# Substitutions in a minibinder against an ArsR family regulator

The target is an ArsR family transcriptional regulator from Micrococcales.

Target sequence: MPATDELSRVFSALADPTRRDILTRLSHGPISVGELAAPYPISRPAVSQHLGVLESAGLVERTVDAQWRQCSIREEGLDDASAWIAERKAEWNERFDLLEERIREKRRQGATP

Starting binder: SEEEDEKLANEELAELAETFIAETKIFLNPAAQVFLSEEEQEKLGMLLAMAEEVLAELEEEEES

Here is the predicted structure of the unmutated complex.
Amino acid sequence: MPATDELSRVFSALADPTRRDILTRLSHGPISVGELAAPYPISRPAVSQHLGVLESAGLVERTVDAQWRQCSIREEGLDDASAWIAERKAEWNERFDLLEERIREKRRQGATP
Amino acid sequence: SEEEDEKLANEELAELAETFIAETKIFLNPAAQVFLSEEEQEKLGMLLAMAEEVLAELEEEEES
Repeated sequence: MPATDELSRVFSALADPTRRDILTRLSHGPISVGELAAPYPISRPAVSQHLGVLESAGLVERTVDAQWRQCSIREEGLDDASAWIAERKAEWNERFDLLEERIREKRRQGATP
Repeated sequence: SEEEDEKLANEELAELAETFIAETKIFLNPAAQVFLSEEEQEKLGMLLAMAEEVLAELEEEEES
């Protein structure tokens, strides 16, 4: 039985375009929940649900101290996913180089019968 | 024989192309694309098309 892990939660959170847009806006600095919700055609509780998914994935954090309720991006939350993707890109590039070389060789042989 | 060597090389190329296609499709997921530049996304499309074309060529050769 596969266990839910932190990486799976990150990729699941990133699969939704609204959540990706929220992260893009938060990359410019903290935003209140009310201000964050204003441009979306969905209810404030629905925005709060998106924020809950992002928070559960470790991508945002909320502060409710003496100031407004603010959301900010938690940049460390992307580190493991970014590293995982970088490793896959490296493996992909190695396989591409091998594939390209083999295709060129195959087509060269076919051109000189 | 030269014919057997060519057949084995073609089988290895087909396997490589199939593996590359499968791995490339992992990057087409919207969540994964968050980590790819536009240039990388365009490269993926071109390389996927090239690999599929080669695989089709090899499959036609084997059936003849």

All structures and substitution effects here are computed predictions, not measurements.

1. L36Q/E40W is predicted to weaken binding greatly relative to the starting design. Binder loop residue L36 originally rests against target K89, while E40 in helix 3 forms a salt bridge to it. The candidate cannot be placed reliably, but depriving one lysine of both its nonpolar and its acidic partner is a plausible cause.

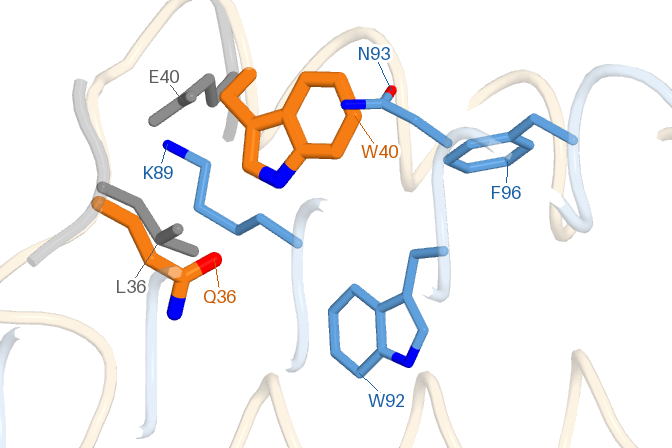
L36Q/E40W near target K89, W92, N93 and F96, with old side chains gray, new ones orange and target residues blue. The close-ups each come from a single predicted structure, whose polar contacts are dashed; the description keeps to bonds found in a majority of the models.

2. L13D/M50L on the binder: predicted binding down versus the starting design. Binder L13 in helix 1 lies along target R102 and K106, and binder M50 meets target I103. The new pose is uncertain. Aspartate complements the basic residues in charge, but may cover their aliphatic stems poorly.

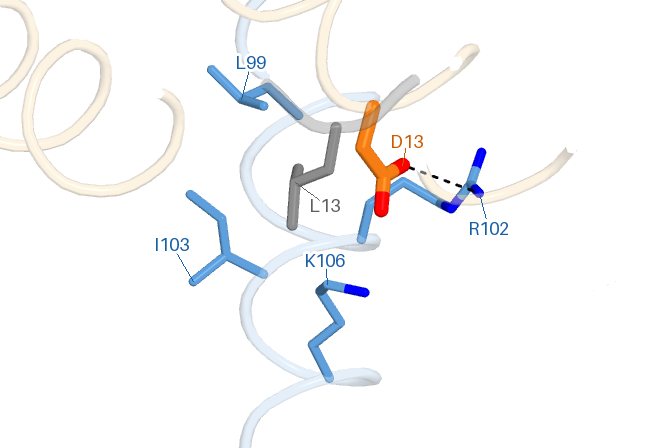
L13D beside target L99, R102, I103 and K106.

3. A31V/V34D is expected to leave the binder far less able to bind. In helix 2, binder A31 sits against target F11, L14 and A15, and binder V34 against target R20. No dependable pose emerges, so crowding at 31 and lost nonpolar contact at 34 remain guesses.

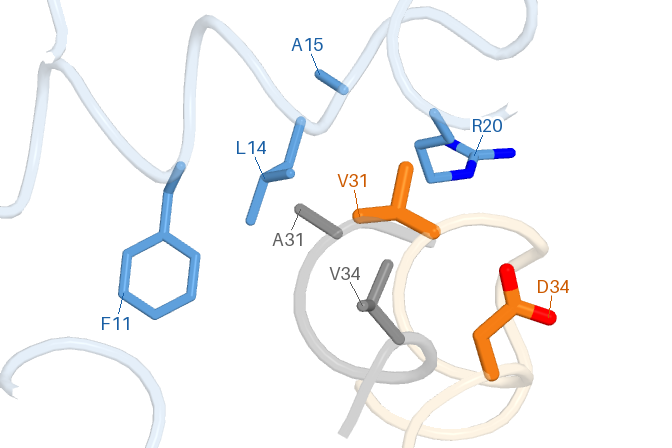
A31V/V34D near target F11, L14, A15 and R20.

4. F27R/V34N versus the starting design: the candidate is modelled to bind much more weakly. Binder F27 normally nestles among target I85, R88, K89 and W92. Arginine would bring positive charge beside two basic residues, while asparagine makes the contact with target R20 polar. The pose is too uncertain to confirm either cost.

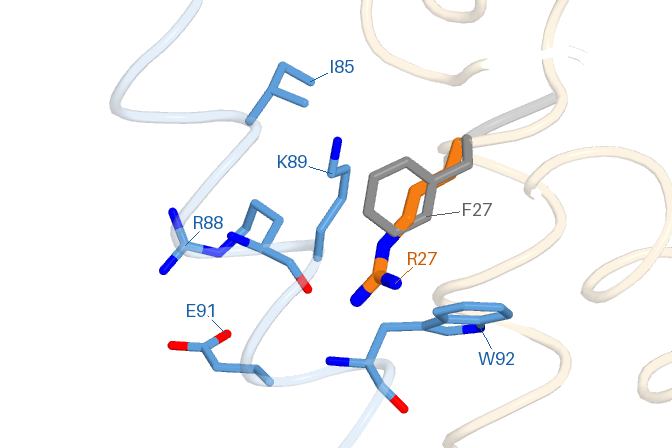
F27R laid onto the earlier design's pose, with target I85, R88, K89, E91 and W92.

5. The prediction for E53Q/L58A places it below the starting design. In binder helix 3, glutamine removes the charge that pairs with target R107, and alanine shortens the side chain lying against target K106. Either loss could matter, though the new contacts cannot be read with confidence.

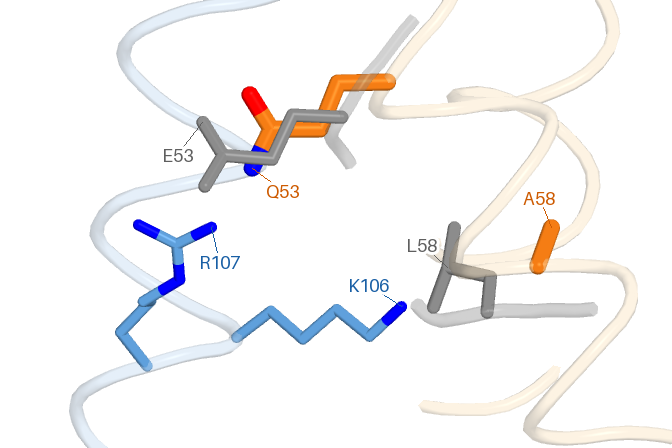
E53Q/L58A beside target K106 and R107.

6. L16M/F20H strengthens predicted binding. Binder M16 keeps the leucine's contacts with target L98 and L99 and trades R95 for R102. Binder H20 holds a ring against target W92, F96 and L99 but leaves R95. Both seem to suit this largely nonpolar patch, and the pair carries forward as the best design so far.

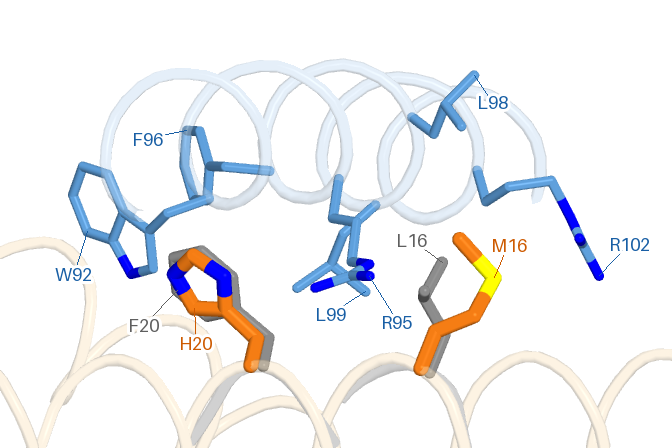
L16M/F20H among target W92, R95, F96, L98, L99 and R102.

7. A9L/H20F on the binder: computed binding down versus the best design so far. Binder position 9 exchanges a backbone hydrogen bond to target R102 for packing. Binder F20 touches target W92 and F96 but not L99, and binder T24 loses its hydrogen bond to target W92. The lost bonds may explain the decline.

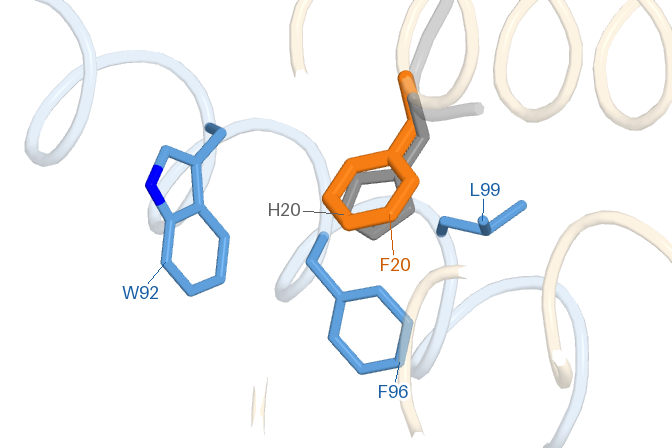
H20F against target W92, F96 and L99.

8. H20D/L58W is predicted to leave the binder far less able to bind, with no reliable placement. Aspartate puts a charge where binder H20 meets target W92, F96 and L99, probably at a high cost in desolvation. A bulky tryptophan beside target K106 may also contribute.

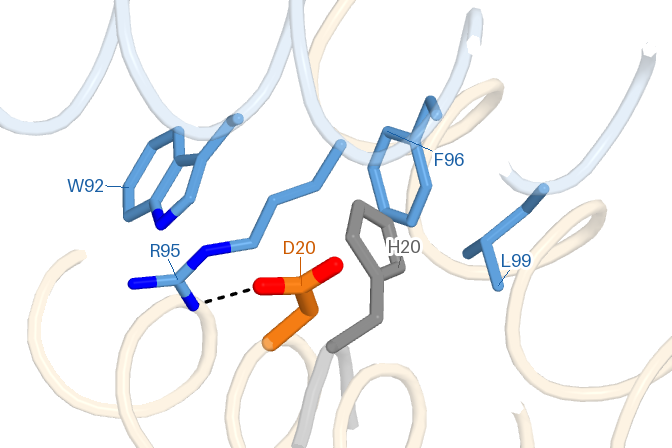
H20D near target W92, R95, F96 and L99.

9. A31S/E57M versus the best design so far: the candidate is expected to bind more weakly. Binder S31 still touches target L14 and hydrogen-bonds to the target backbone at F11 and A15. Binder M57 gives up the salt bridge to target R107, and binder H20 slips off target W92. These losses apparently outweigh the new bonds.

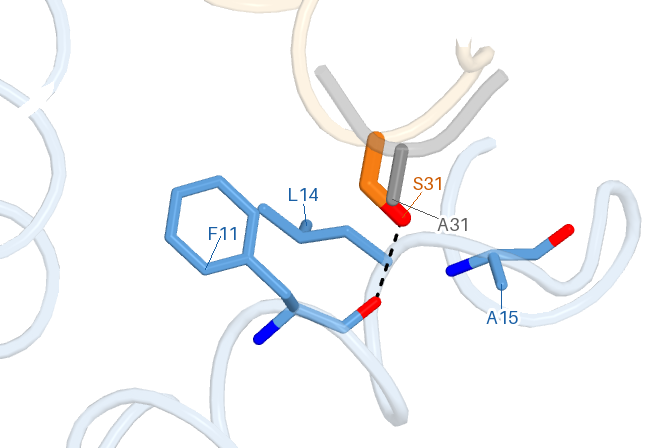
A31S beside target F11, L14 and A15.

10. Modelling of H20F/A32V places it above the best design so far, and both substitutions are kept. Binder A32 only grazes target F11 and I85, whereas valine settles against both. Binder F20 retains the histidine's partners, and binder K43 gains a hydrogen bond to target N93. Since H20F also appears in the weaker candidate 7, better filling at 32 is a plausible reason, though it is not isolated.

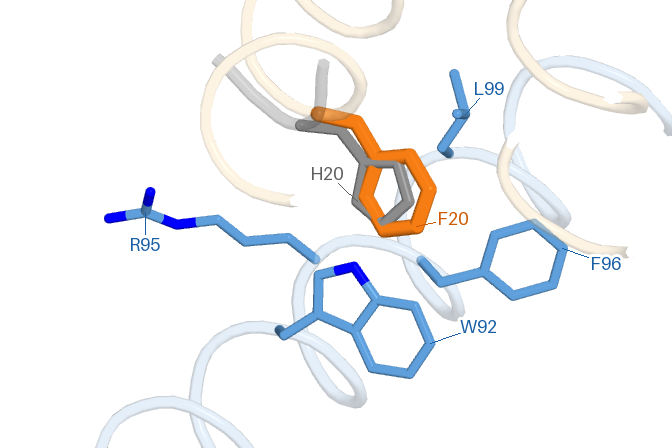
H20F among target W92, R95, F96 and L99.

11. L13V/F20M weakens modelled binding. The shorter binder V13 keeps target R102 but no longer reaches K106, while binder M20 still covers the aromatic patch. Binder A9 loses its backbone bond to target R102, and binder I26 leaves target W84. Helix 1 may be less well seated overall.

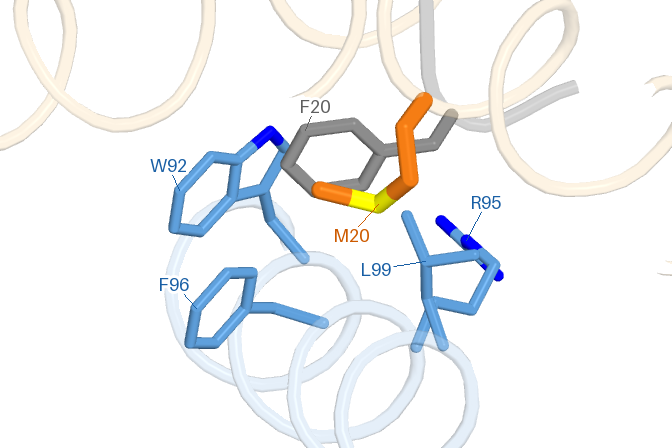
F20M against target W92, R95, F96 and L99.

12. I26L/L47R on the binder: predicted binding up, and both substitutions carry forward. Binder R47 lies against target W92 and F96 as leucine does, and takes over from binder K43 in hydrogen-bonding to target N93. Its long stem and polar tip may suit this edge of the patch. The gain comes although binder position 26 loses target W84, and binder A31 and V32 lose target F11.

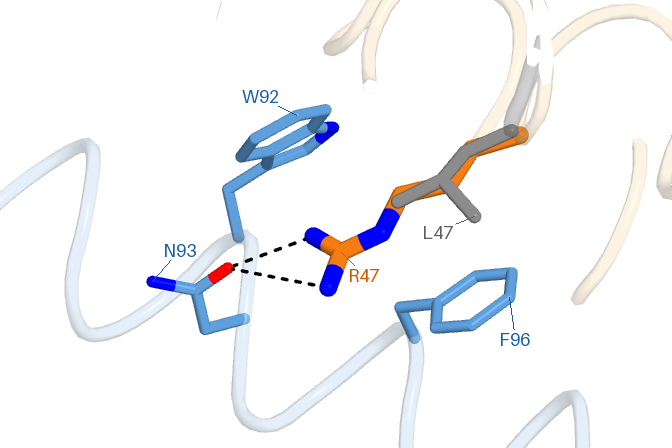
L47R beside target W92, N93 and F96.

13. A17K/R47Q is expected to leave the binder much less able to bind. Binder A17 brushes target L99, but lysine finds no lasting partner. Binder Q47 stays on target W92 and F96, bonding to W92 instead of N93. Helix 1 gains some contacts and loses others, and these shifts do not readily explain so large a drop.

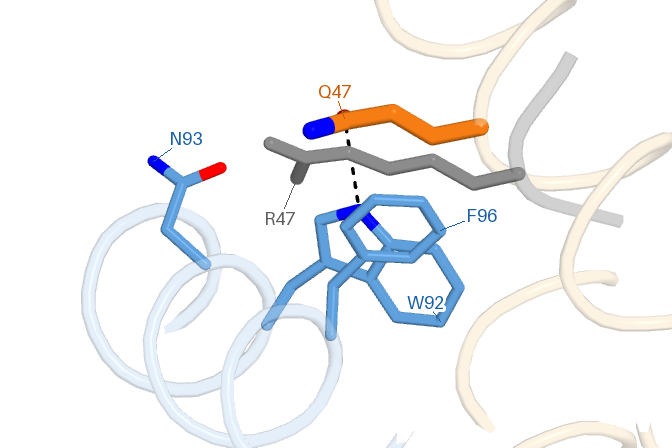
R47Q near target W92, N93 and F96.

14. M16L/R47F versus the best design so far: they are predicted to bind about equally, and the candidate is not kept. Binder L16 returns from target R102 to R95. Binder F47 covers target W92 and F96 without bonding to N93, suggesting that the bond is dispensable when other packing compensates.

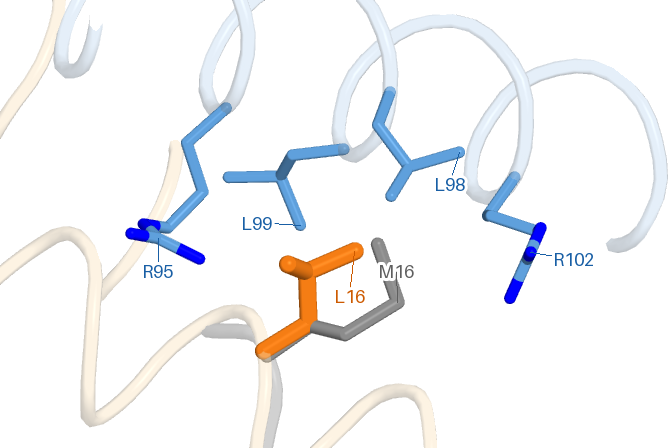
M16L among target R95, L98, L99 and R102.

15. The prediction for L44V places it above the best design so far, and it is kept. Binder V44 still touches target W92, while binder L26 now reaches target W84 and R88. This gain belongs to a single substitution, whose smaller side chain may let helix 1 settle closer to the target.

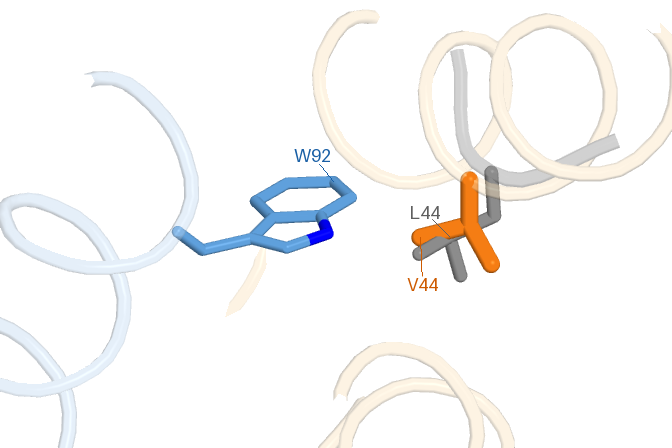
L44V against target W92.

16. L13Y/F20R leaves predicted binding about unchanged and is not adopted. Binder Y13 adds target L99 and I103 to the leucine's contacts. Binder R20 loses target W92 and sits near the like charge of target R95, while binder R47 gains salt bridges to target D97 and E100. Gains and costs may cancel.

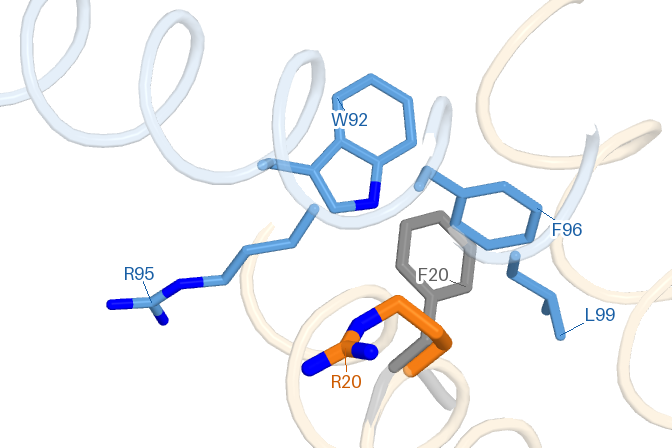
F20R near target W92, R95, F96 and L99.

17. A9M/E57P on the binder: computed binding roughly flat, so neither is kept. Binder A9 only skims target R102, whereas methionine reaches target K106 and Q109, and binder E12 now pairs with R102. This may offset losses in helix 3, where proline removes the salt bridge to target R107, and binder L58 and E61 leave target K106.

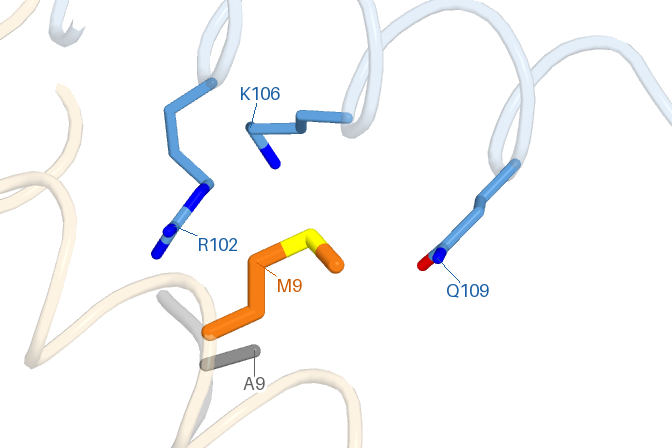
A9M beside target R102, K106 and Q109.

The best design overall is candidate 15, carrying L16M/I26L/A32V/L44V/L47R, with F20 restored. It has a confidently modelled interface and is predicted to bind far better than the starting design.

Final binder: SEEEDEKLANEELAEMAETFIAETKLFLNPAVQVFLSEEEQEKVGMRLAMAEEVLAELEEEEES

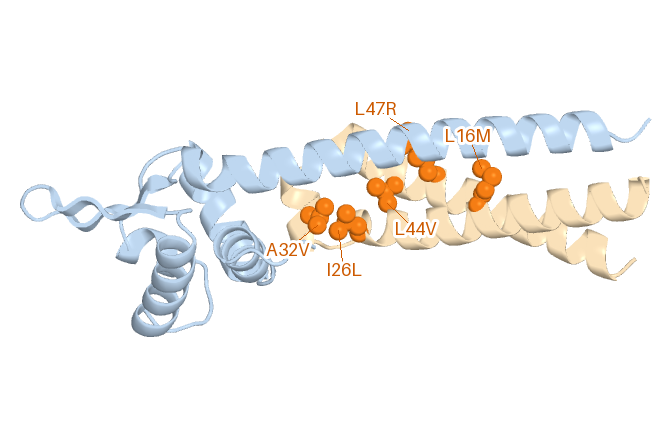
The final complex, with the target pale blue, the binder pale orange and side chains that differ from the start as orange spheres.

The predictions favor a binder that surrounds target W92, F96 and L99 with mostly nonpolar surface. On the binder, that means methionine or leucine at 16, an uncharged ring at 20, phenylalanine at 27, a compact valine at 44, and arginine or possibly phenylalanine at 47. Binder A31, V32 and the unvaried F35 cover a second patch around target L14 and I85. The target's basic rim appears to want leucine or something larger at binder position 13, with glutamates at 40, 57 and 61 facing target K89, R107 and K106, respectively.

The predictions disfavor aspartate at binder positions 13, 20 and 34, arginine at 27, and removal of rim salt bridges without compensating contacts. Apart from L44V, each tested preference rests on paired substitutions and remains an inference.